# Reshaping a minibinder for an HxlR-type helix-turn-helix protein

The binder covers a surface of helices, strands and a proline-rich loop, where arginines lie among hydrophobic side chains. This surface belongs to the target, a bacterial HTH hxlR-type domain-containing protein.

Target sequence: MDVTDPTADHDPKVCEKISGVLSRVADRWSMRVMGCLRNGPRRFSEIKRITDSISQRMLTLTLRNLERDGLLKRTVFPEVPPRVEYQLTEMGASMLASIDPLGSWTINHLDEIEAARSDFDQRGTDDASPDSASEAYVSRVHRIQ

Starting minibinder, 72 residues: SKEEGEALYEEFVEAYAAMTEAVASGEATPEEMAAVIQEFYQRLMETPDEDVSPERWEVYMAAVLLMELLTQ

The predicted pose of the binder on its target:
Amino acid sequence: MDVTDPTADHDPKVCEKISGVLSRVADRWSMRVMGCLRNGPRRFSEIKRITDSISQRMLTLTLRNLERDGLLKRTVFPEVPPRVEYQLTEMGASMLASIDPLGSWTINHLDEIEAARSDFDQRGTDDASPDSASEAYVSRVHRIQ
Amino acid sequence: SKEEGEALYEEFVEAYAAMTEAVASGEATPEEMAAVIQEFYQRLMETPDEDVSPERWEVYMAAVLLMELLTQ
């Protein structure tokens, strides 16, 4: 890599790798699992109880993938029976902190986004079929009030 | 069955403890211990999820990971 070339960071292969990492972290379970580790190490069973709906096999896979990306680490204690704890790496904690503002933004704009989606969907029904569109609109307004 | 899941776990804990002591005394190698643990892992994979609590699942996973570290 030529460090004197300011356009080197536009390499399409690097862009693909960046997209891959973002896709893996944005999945349903990865962010929740990392969130469970925000305040320190936890055991598998603790993470399972906090996330509740994740299967044991899926949690095992999720933890392995996060470790493979360097976002968490395992510490194995050779007790009888043995014990393992999971902990965010510095990189993992940094990534979680970088994602937090996006989560806050989404929460703050969720009602606006849903309203825009409803408005767009209603414009797609320009014909004089008000019953179905009216029922959908009324139901949605009641839910948010 | 839940009875079979519990029996498997009790057998595993006894085997793990015995192999830990055997490796510590030099009567067995870490590779021999890893082979025993791997056999239990295969039996675990054939066991329904509902027959293994998260706490017991954790113990199996910890043992597998420990053996991977000790035999590399």

All structures and effects on binding here are computed predictions, not measurements. Each mutant is made from, and compared with, the best design so far, called the template.

## P54V

Binder Pro54, in helix 3, rests against target Ser45 and Lys48. The predicted interaction is essentially unaffected by P54V. Valine keeps both contacts and adds target Phe44 and a backbone hydrogen bond with Gln56, but losses at Ser45 elsewhere may offset this. The template stands.

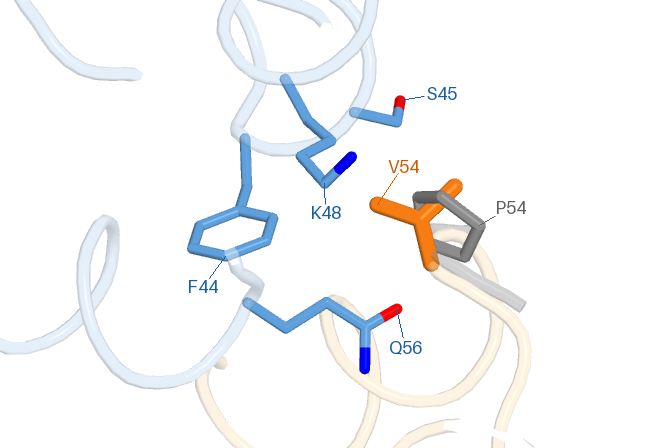
P54V, with the old side chain gray, the new one orange, and target Phe44, Ser45, Lys48 and Gln56 blue. These views use one predicted model apiece and draw its polar contacts as dashes; only those that persist from model to model count as bonds in the text.

## Y16W

In helix 1, binder Tyr16 hydrogen-bonds to the backbone of target Glu79 and touches Val80 and Pro82. In the Y16W mutant, modelled binding is about as strong as in the template, which stays. Tryptophan makes no lasting contact, so the tyrosine's contacts seem dispensable or compensated elsewhere.

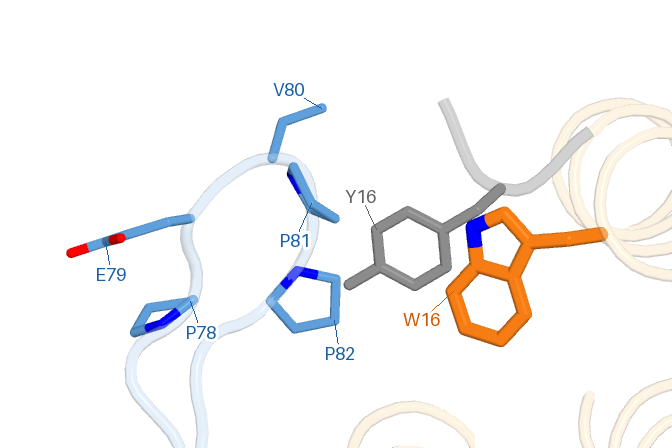
Y16W beside target residues Pro78 through Pro82.

## W57T and L65Q

In helix 3, binder Trp57 contacts target Phe44, Gln56 and Arg57 and hydrogen-bonds to Thr60, while binder Leu65 meets target Arg74. This mutant is predicted to underperform the template. Threonine keeps Phe44 and hydrogen-bonds to Gln56; glutamine hydrogen-bonds to Arg74. Losing the broad indole ring may be the cost, though neither replacement is isolated.

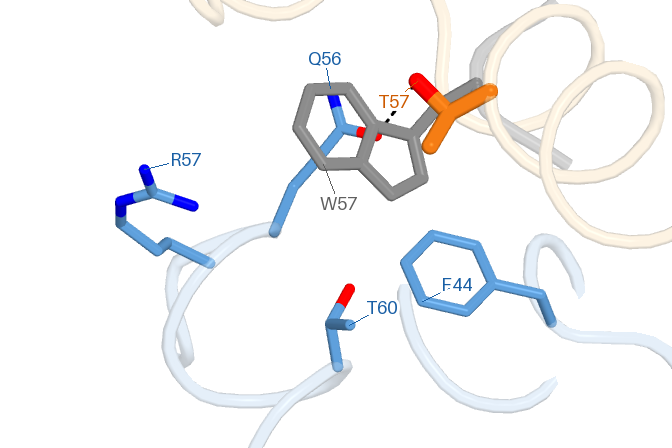
W57T with target Phe44, Gln56, Arg57 and Thr60.

## D49S and E58N

Binder loop residue Asp49 forms a salt bridge with target Arg57. Binder Glu58, in helix 3, forms another with target Arg43, touches Phe44 and hydrogen-bonds to Ser45. Together, the replacements greatly worsen predicted binding. No reliable binding arrangement emerges, plausibly because both acids facing this basic surface are gone.

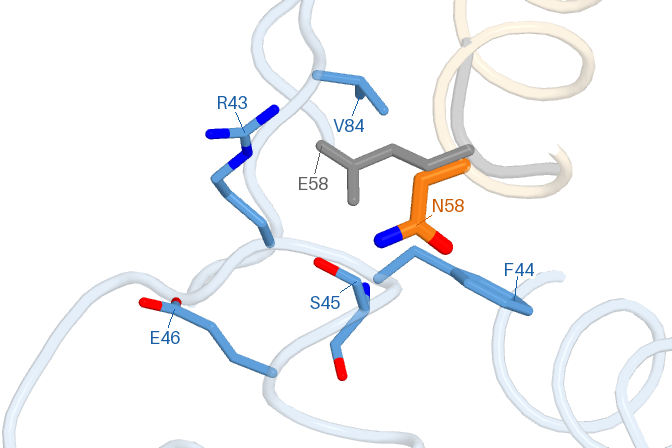
E58N, overlaid on the earlier design's pose, near target Arg43, Phe44 and Ser45.

## A63L and L65A

In helix 3, binder Ala63 only grazes target Pro82, and binder Leu65 lies against target Arg74. Carrying A63L and L65A, the binder forms a stronger predicted interaction and becomes the template. Leu63 settles against Pro82, and Ala65 still reaches Arg74. Binder Tyr41 and Met45 gain contact with target Thr60, although binder Asp49 loses its salt bridge. A closer fit may be responsible, but neither replacement can claim sole credit.

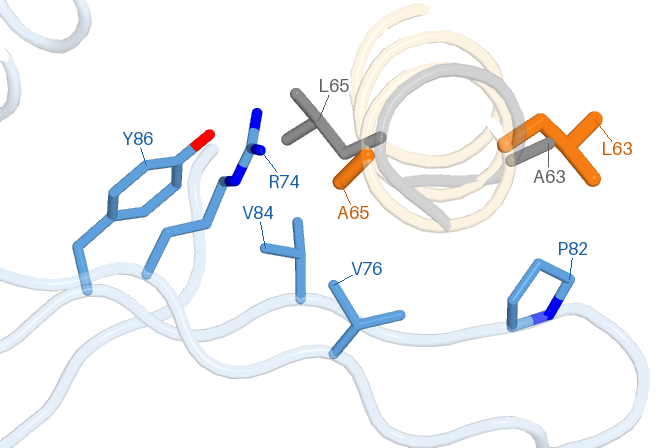
A63L and L65A with target Arg74, Val76 and Pro82.

## E58R

Binder Glu58 pairs with target Arg43 and hydrogen-bonds to Ser45. The computed interaction suffers greatly with E58R. The complex has no dependable pose, probably because a long, positive side chain now confronts an arginine.

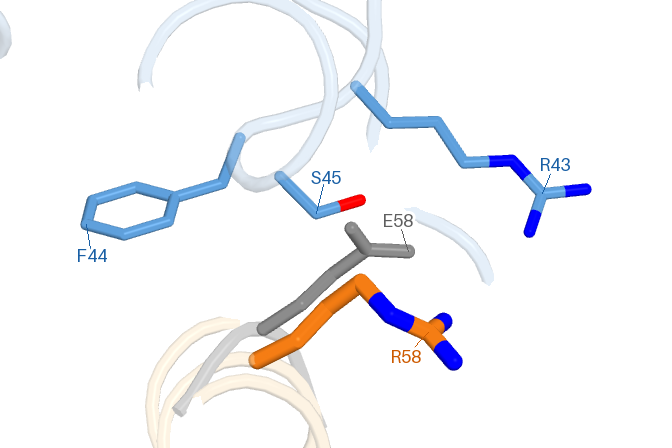
E58R with target Arg43, Phe44 and Ser45.

## A62W

Binder Ala62, in helix 3, sits against the target around Pro82 and Val84. In the A62W mutant, predicted binding is far weaker than in the template. Tryptophan touches both, but binder Leu63 loses target Pro82 and binder Leu66 loses target Val76. The bulky ring likely props the surfaces apart.

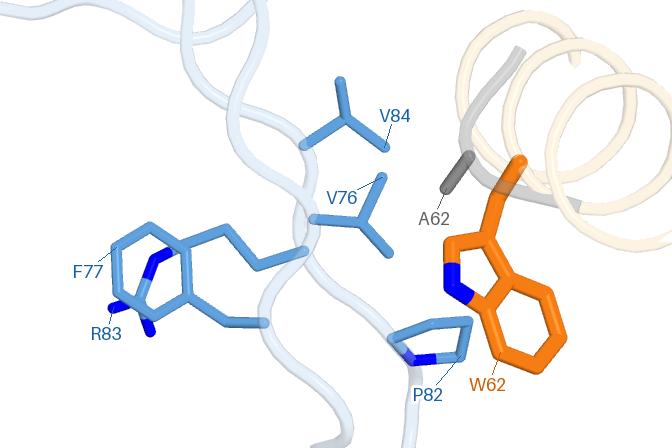
A62W among target Val76, Pro82, Arg83 and Val84.

## S53T

Binder Ser53, in the loop before helix 3, just brushes target Gln56. The S53T binder roughly matches the template in predicted binding and is not adopted. Threonine is equally peripheral, so its extra methyl group apparently adds little.

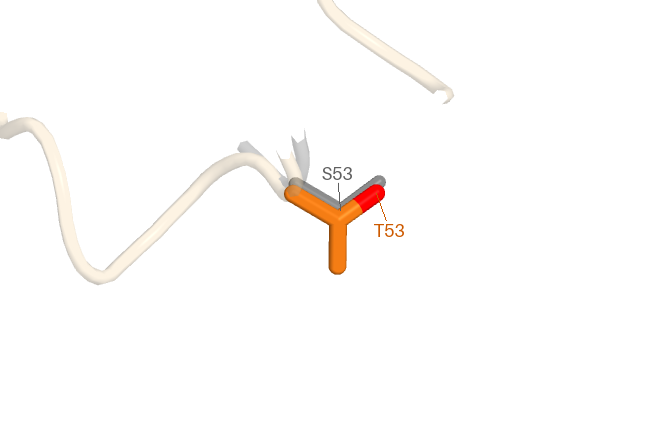
S53T, with no target residue close enough to draw.

## M45L and P54N

Binder Met45, in helix 2, spans target Arg57, Thr60 and Leu61, while binder Pro54 meets target Ser45 and Lys48. This pair sharply worsens modelled binding. Leucine makes no persistent contact, and asparagine trades Ser45 for a hydrogen bond to target Gln56. Methionine's reach, proline's rigidity or both may be missed.

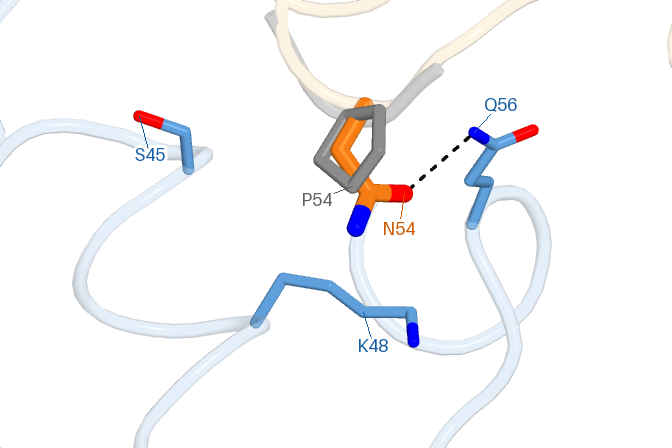
P54N with target Ser45, Lys48 and Gln56.

## E58Q

Binder Glu58 offers charge to target Arg43 and hydrogen bonds to Ser45. Carrying E58Q, the binder forms a far weaker predicted interaction than the template. Glutamine, nearly identical in shape, preserves this residue's packing and hydrogen bonds but not its salt bridge. That points to the negative charge itself as the important feature.

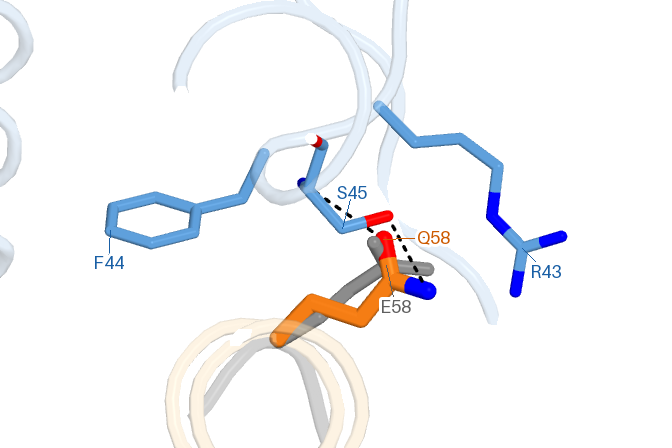
E58Q beside target Arg43, Phe44 and Ser45.

## M45F and E58Y

Binder Met45 contacts target Arg57, Thr60 and Leu61, and binder Glu58 pairs with target Arg43. The predicted interaction suffers severely in this mutant. No convincing placement is found. Losing the charge at position 58 could suffice, leaving the phenylalanine's effect unclear.

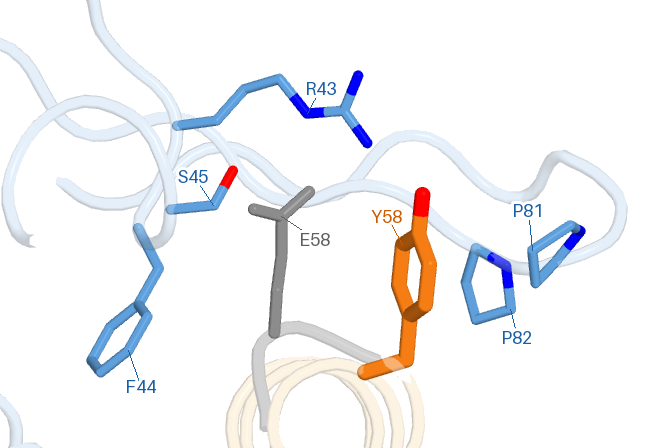
E58Y, overlaid on the earlier design's pose, near target Arg43, Phe44 and Ser45.

## A24E

Binder Ala24, in helix 1, has no stable target contact. In the A24E mutant, computed binding is stronger, making it the new template. Glutamate makes no steady contact either, but binder Tyr41 gains target Arg64, and binder Glu58 hydrogen-bonds to the backbone of target Val84. Long-range attraction to the basic surface might help; direct contacts at position 24 offer no explanation.

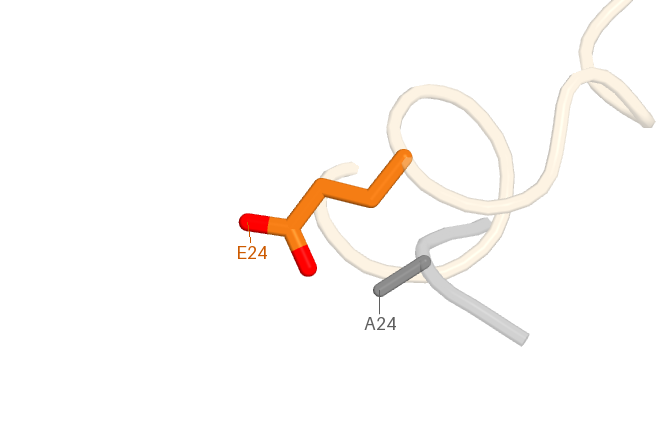
A24E, with no target residue near enough to show.

## S53H

Binder Ser53 makes only glancing contact with target Gln56. The S53H binder is expected to underperform the template by a wide margin. Histidine also hardly reaches Gln56, while binder Tyr41 loses target Arg64 and binder Glu58 loses target Val84. Since threonine is tolerated, a small hydroxyl side chain may be needed to cap helix 3.

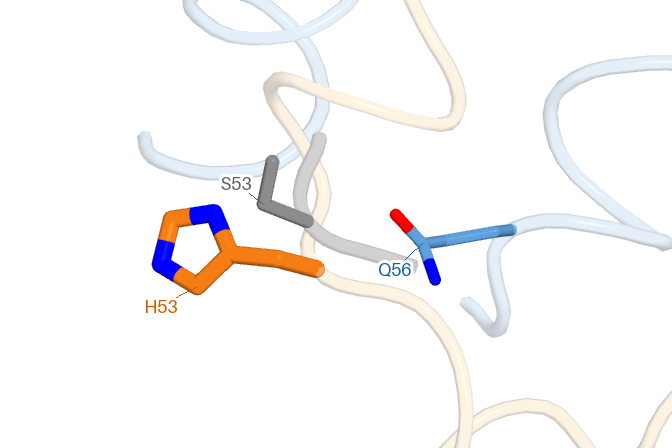
S53H near target Gln56.

## D49E

Binder Asp49 now touches target Ser55 and Gln56, hydrogen-bonding to the latter's backbone. Lengthening it through D49E worsens predicted binding. Glutamate forms a salt bridge with target Arg57, yet binder Glu58 loses target Val84. Accommodating the new bridge may disturb the fit elsewhere.

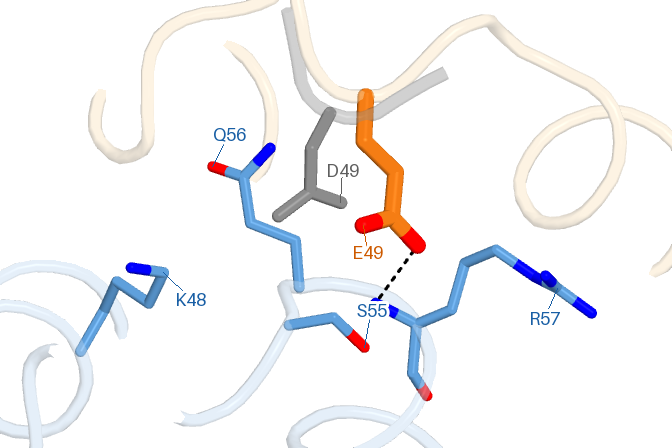
D49E with target Lys48, Ser55, Gln56 and Arg57.

## V59L

Binder Val59, in helix 3, nestles against target Pro81 and Pro82. Carrying V59L, the binder forms a weaker modelled interaction than the template. Leucine retains only Pro81, suggesting that compact valine better fits this loop.

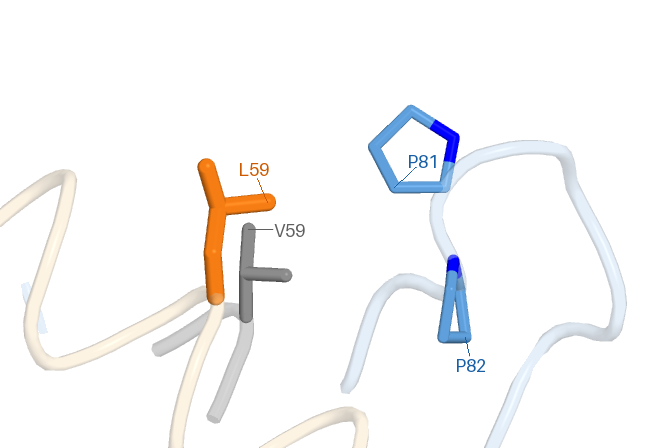
V59L against target Pro81 and Pro82.

## F12M and R56Q

Binder Phe12, in helix 1, and binder Arg56, in helix 3, make no consistent target contact. The predicted interaction suffers heavily when both are replaced. Neither new residue engages the target, but binder Tyr41 and Met45 lose contacts. The cause is unclear; altered packing within the binder might shift helix 2.

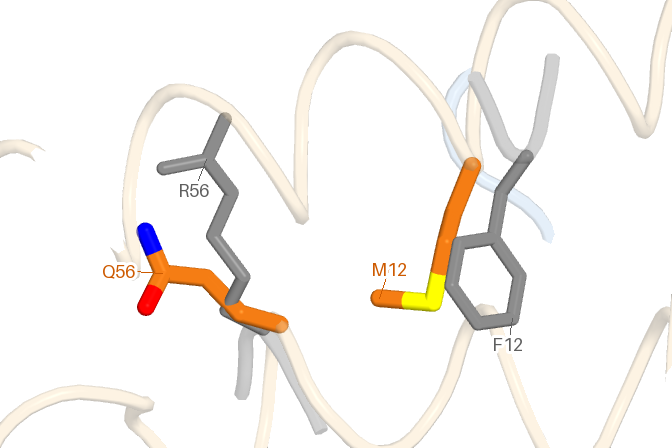
F12M and R56Q, with no target residue close enough to draw.

## M45F and E55A

Binder Met45 lies across target Arg57, Thr60 and Leu61. Binder Glu55, in helix 3, touches target Ser45 and forms a salt bridge with Arg49. In this mutant, expected binding is much weaker than in the template. Phenylalanine keeps methionine's partners, whereas alanine loses glutamate's. The missing bridge is a likely cause, though the ring's bulk may contribute.

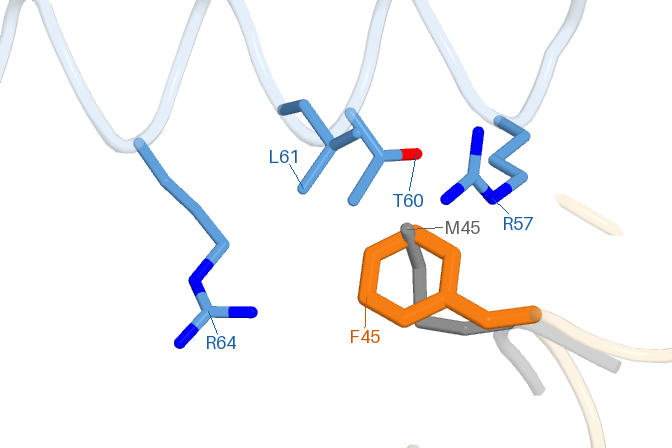
M45F with target Arg57, Thr60, Leu61 and Arg64.

## W57R

Binder Trp57 covers target Phe44, Gln56 and Arg57 and hydrogen-bonds to Thr60. The W57R binder falls far short of the template in predicted binding. It cannot be placed with confidence, presumably because arginine removes aromatic packing and brings positive charge beside target Arg57.

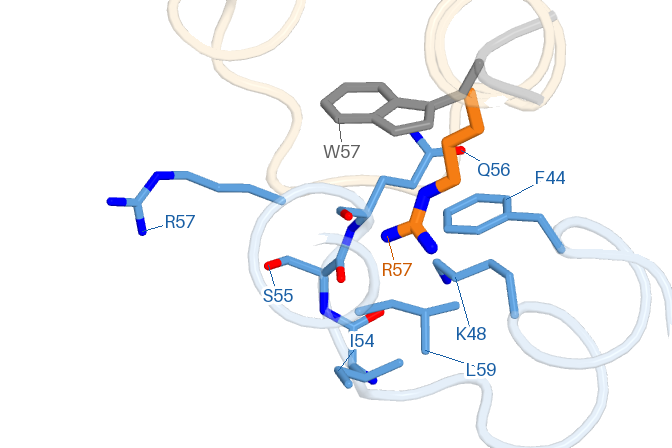
W57R, overlaid on the earlier design's pose, near target Phe44, Gln56 and Arg57.

## A65M

Binder Ala65 contacts target Arg74 and Val76. A65M leaves computed binding about the same, and the template stands. Methionine additionally reaches target Val84, so there appears to be room here but little reward for filling it.

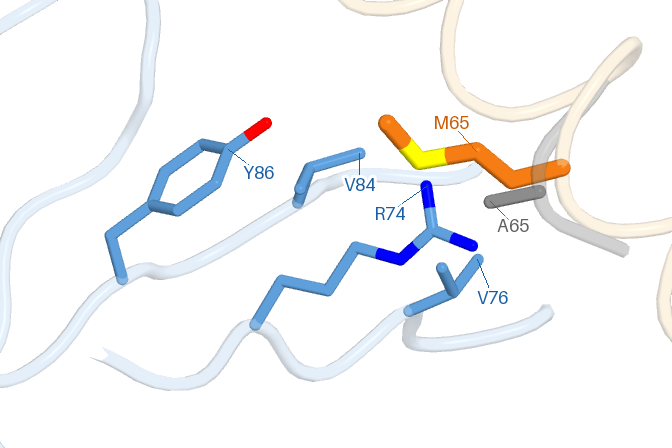
A65M with target Arg74, Val76, Val84 and Tyr86.

## What this target wants from a binder

The best design carries A24E, A63L and L65A, and is predicted to bind far better than the start.

Final sequence: SKEEGEALYEEFVEAYAAMTEAVESGEATPEEMAAVIQEFYQRLMETPDEDVSPERWEVYMALVALMELLTQ

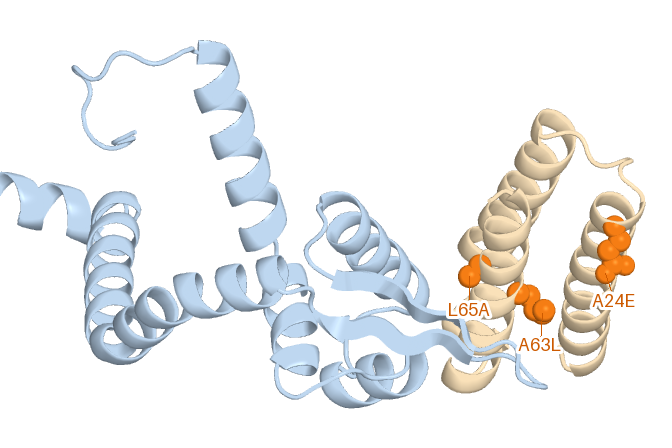
The final complex, with the target pale blue, the binder pale orange and side chains that differ from the start as orange spheres.

The predictions favor an interface centered on binder helix 3. The clearest preference is for Glu58 opposite target Arg43, alongside aromatic binder Trp57 over target Phe44. At the target's proline-rich loop, they favor compact Val59 and small Ala62 on the binder, with Leu63 supported as part of a double replacement. Binder Met45 and Glu55 look worth keeping, though neither is tested alone.

Around this core, the predictions prefer aspartate at binder position 49, serine or threonine at 53 and glutamate at 24, while positions 16, 54 and 65 allow some latitude. They disfavor removing the charge at 58, placing arginine at 57 or 58, adding rings at 53 or 62, and replacing binder Phe12 and Arg56 together.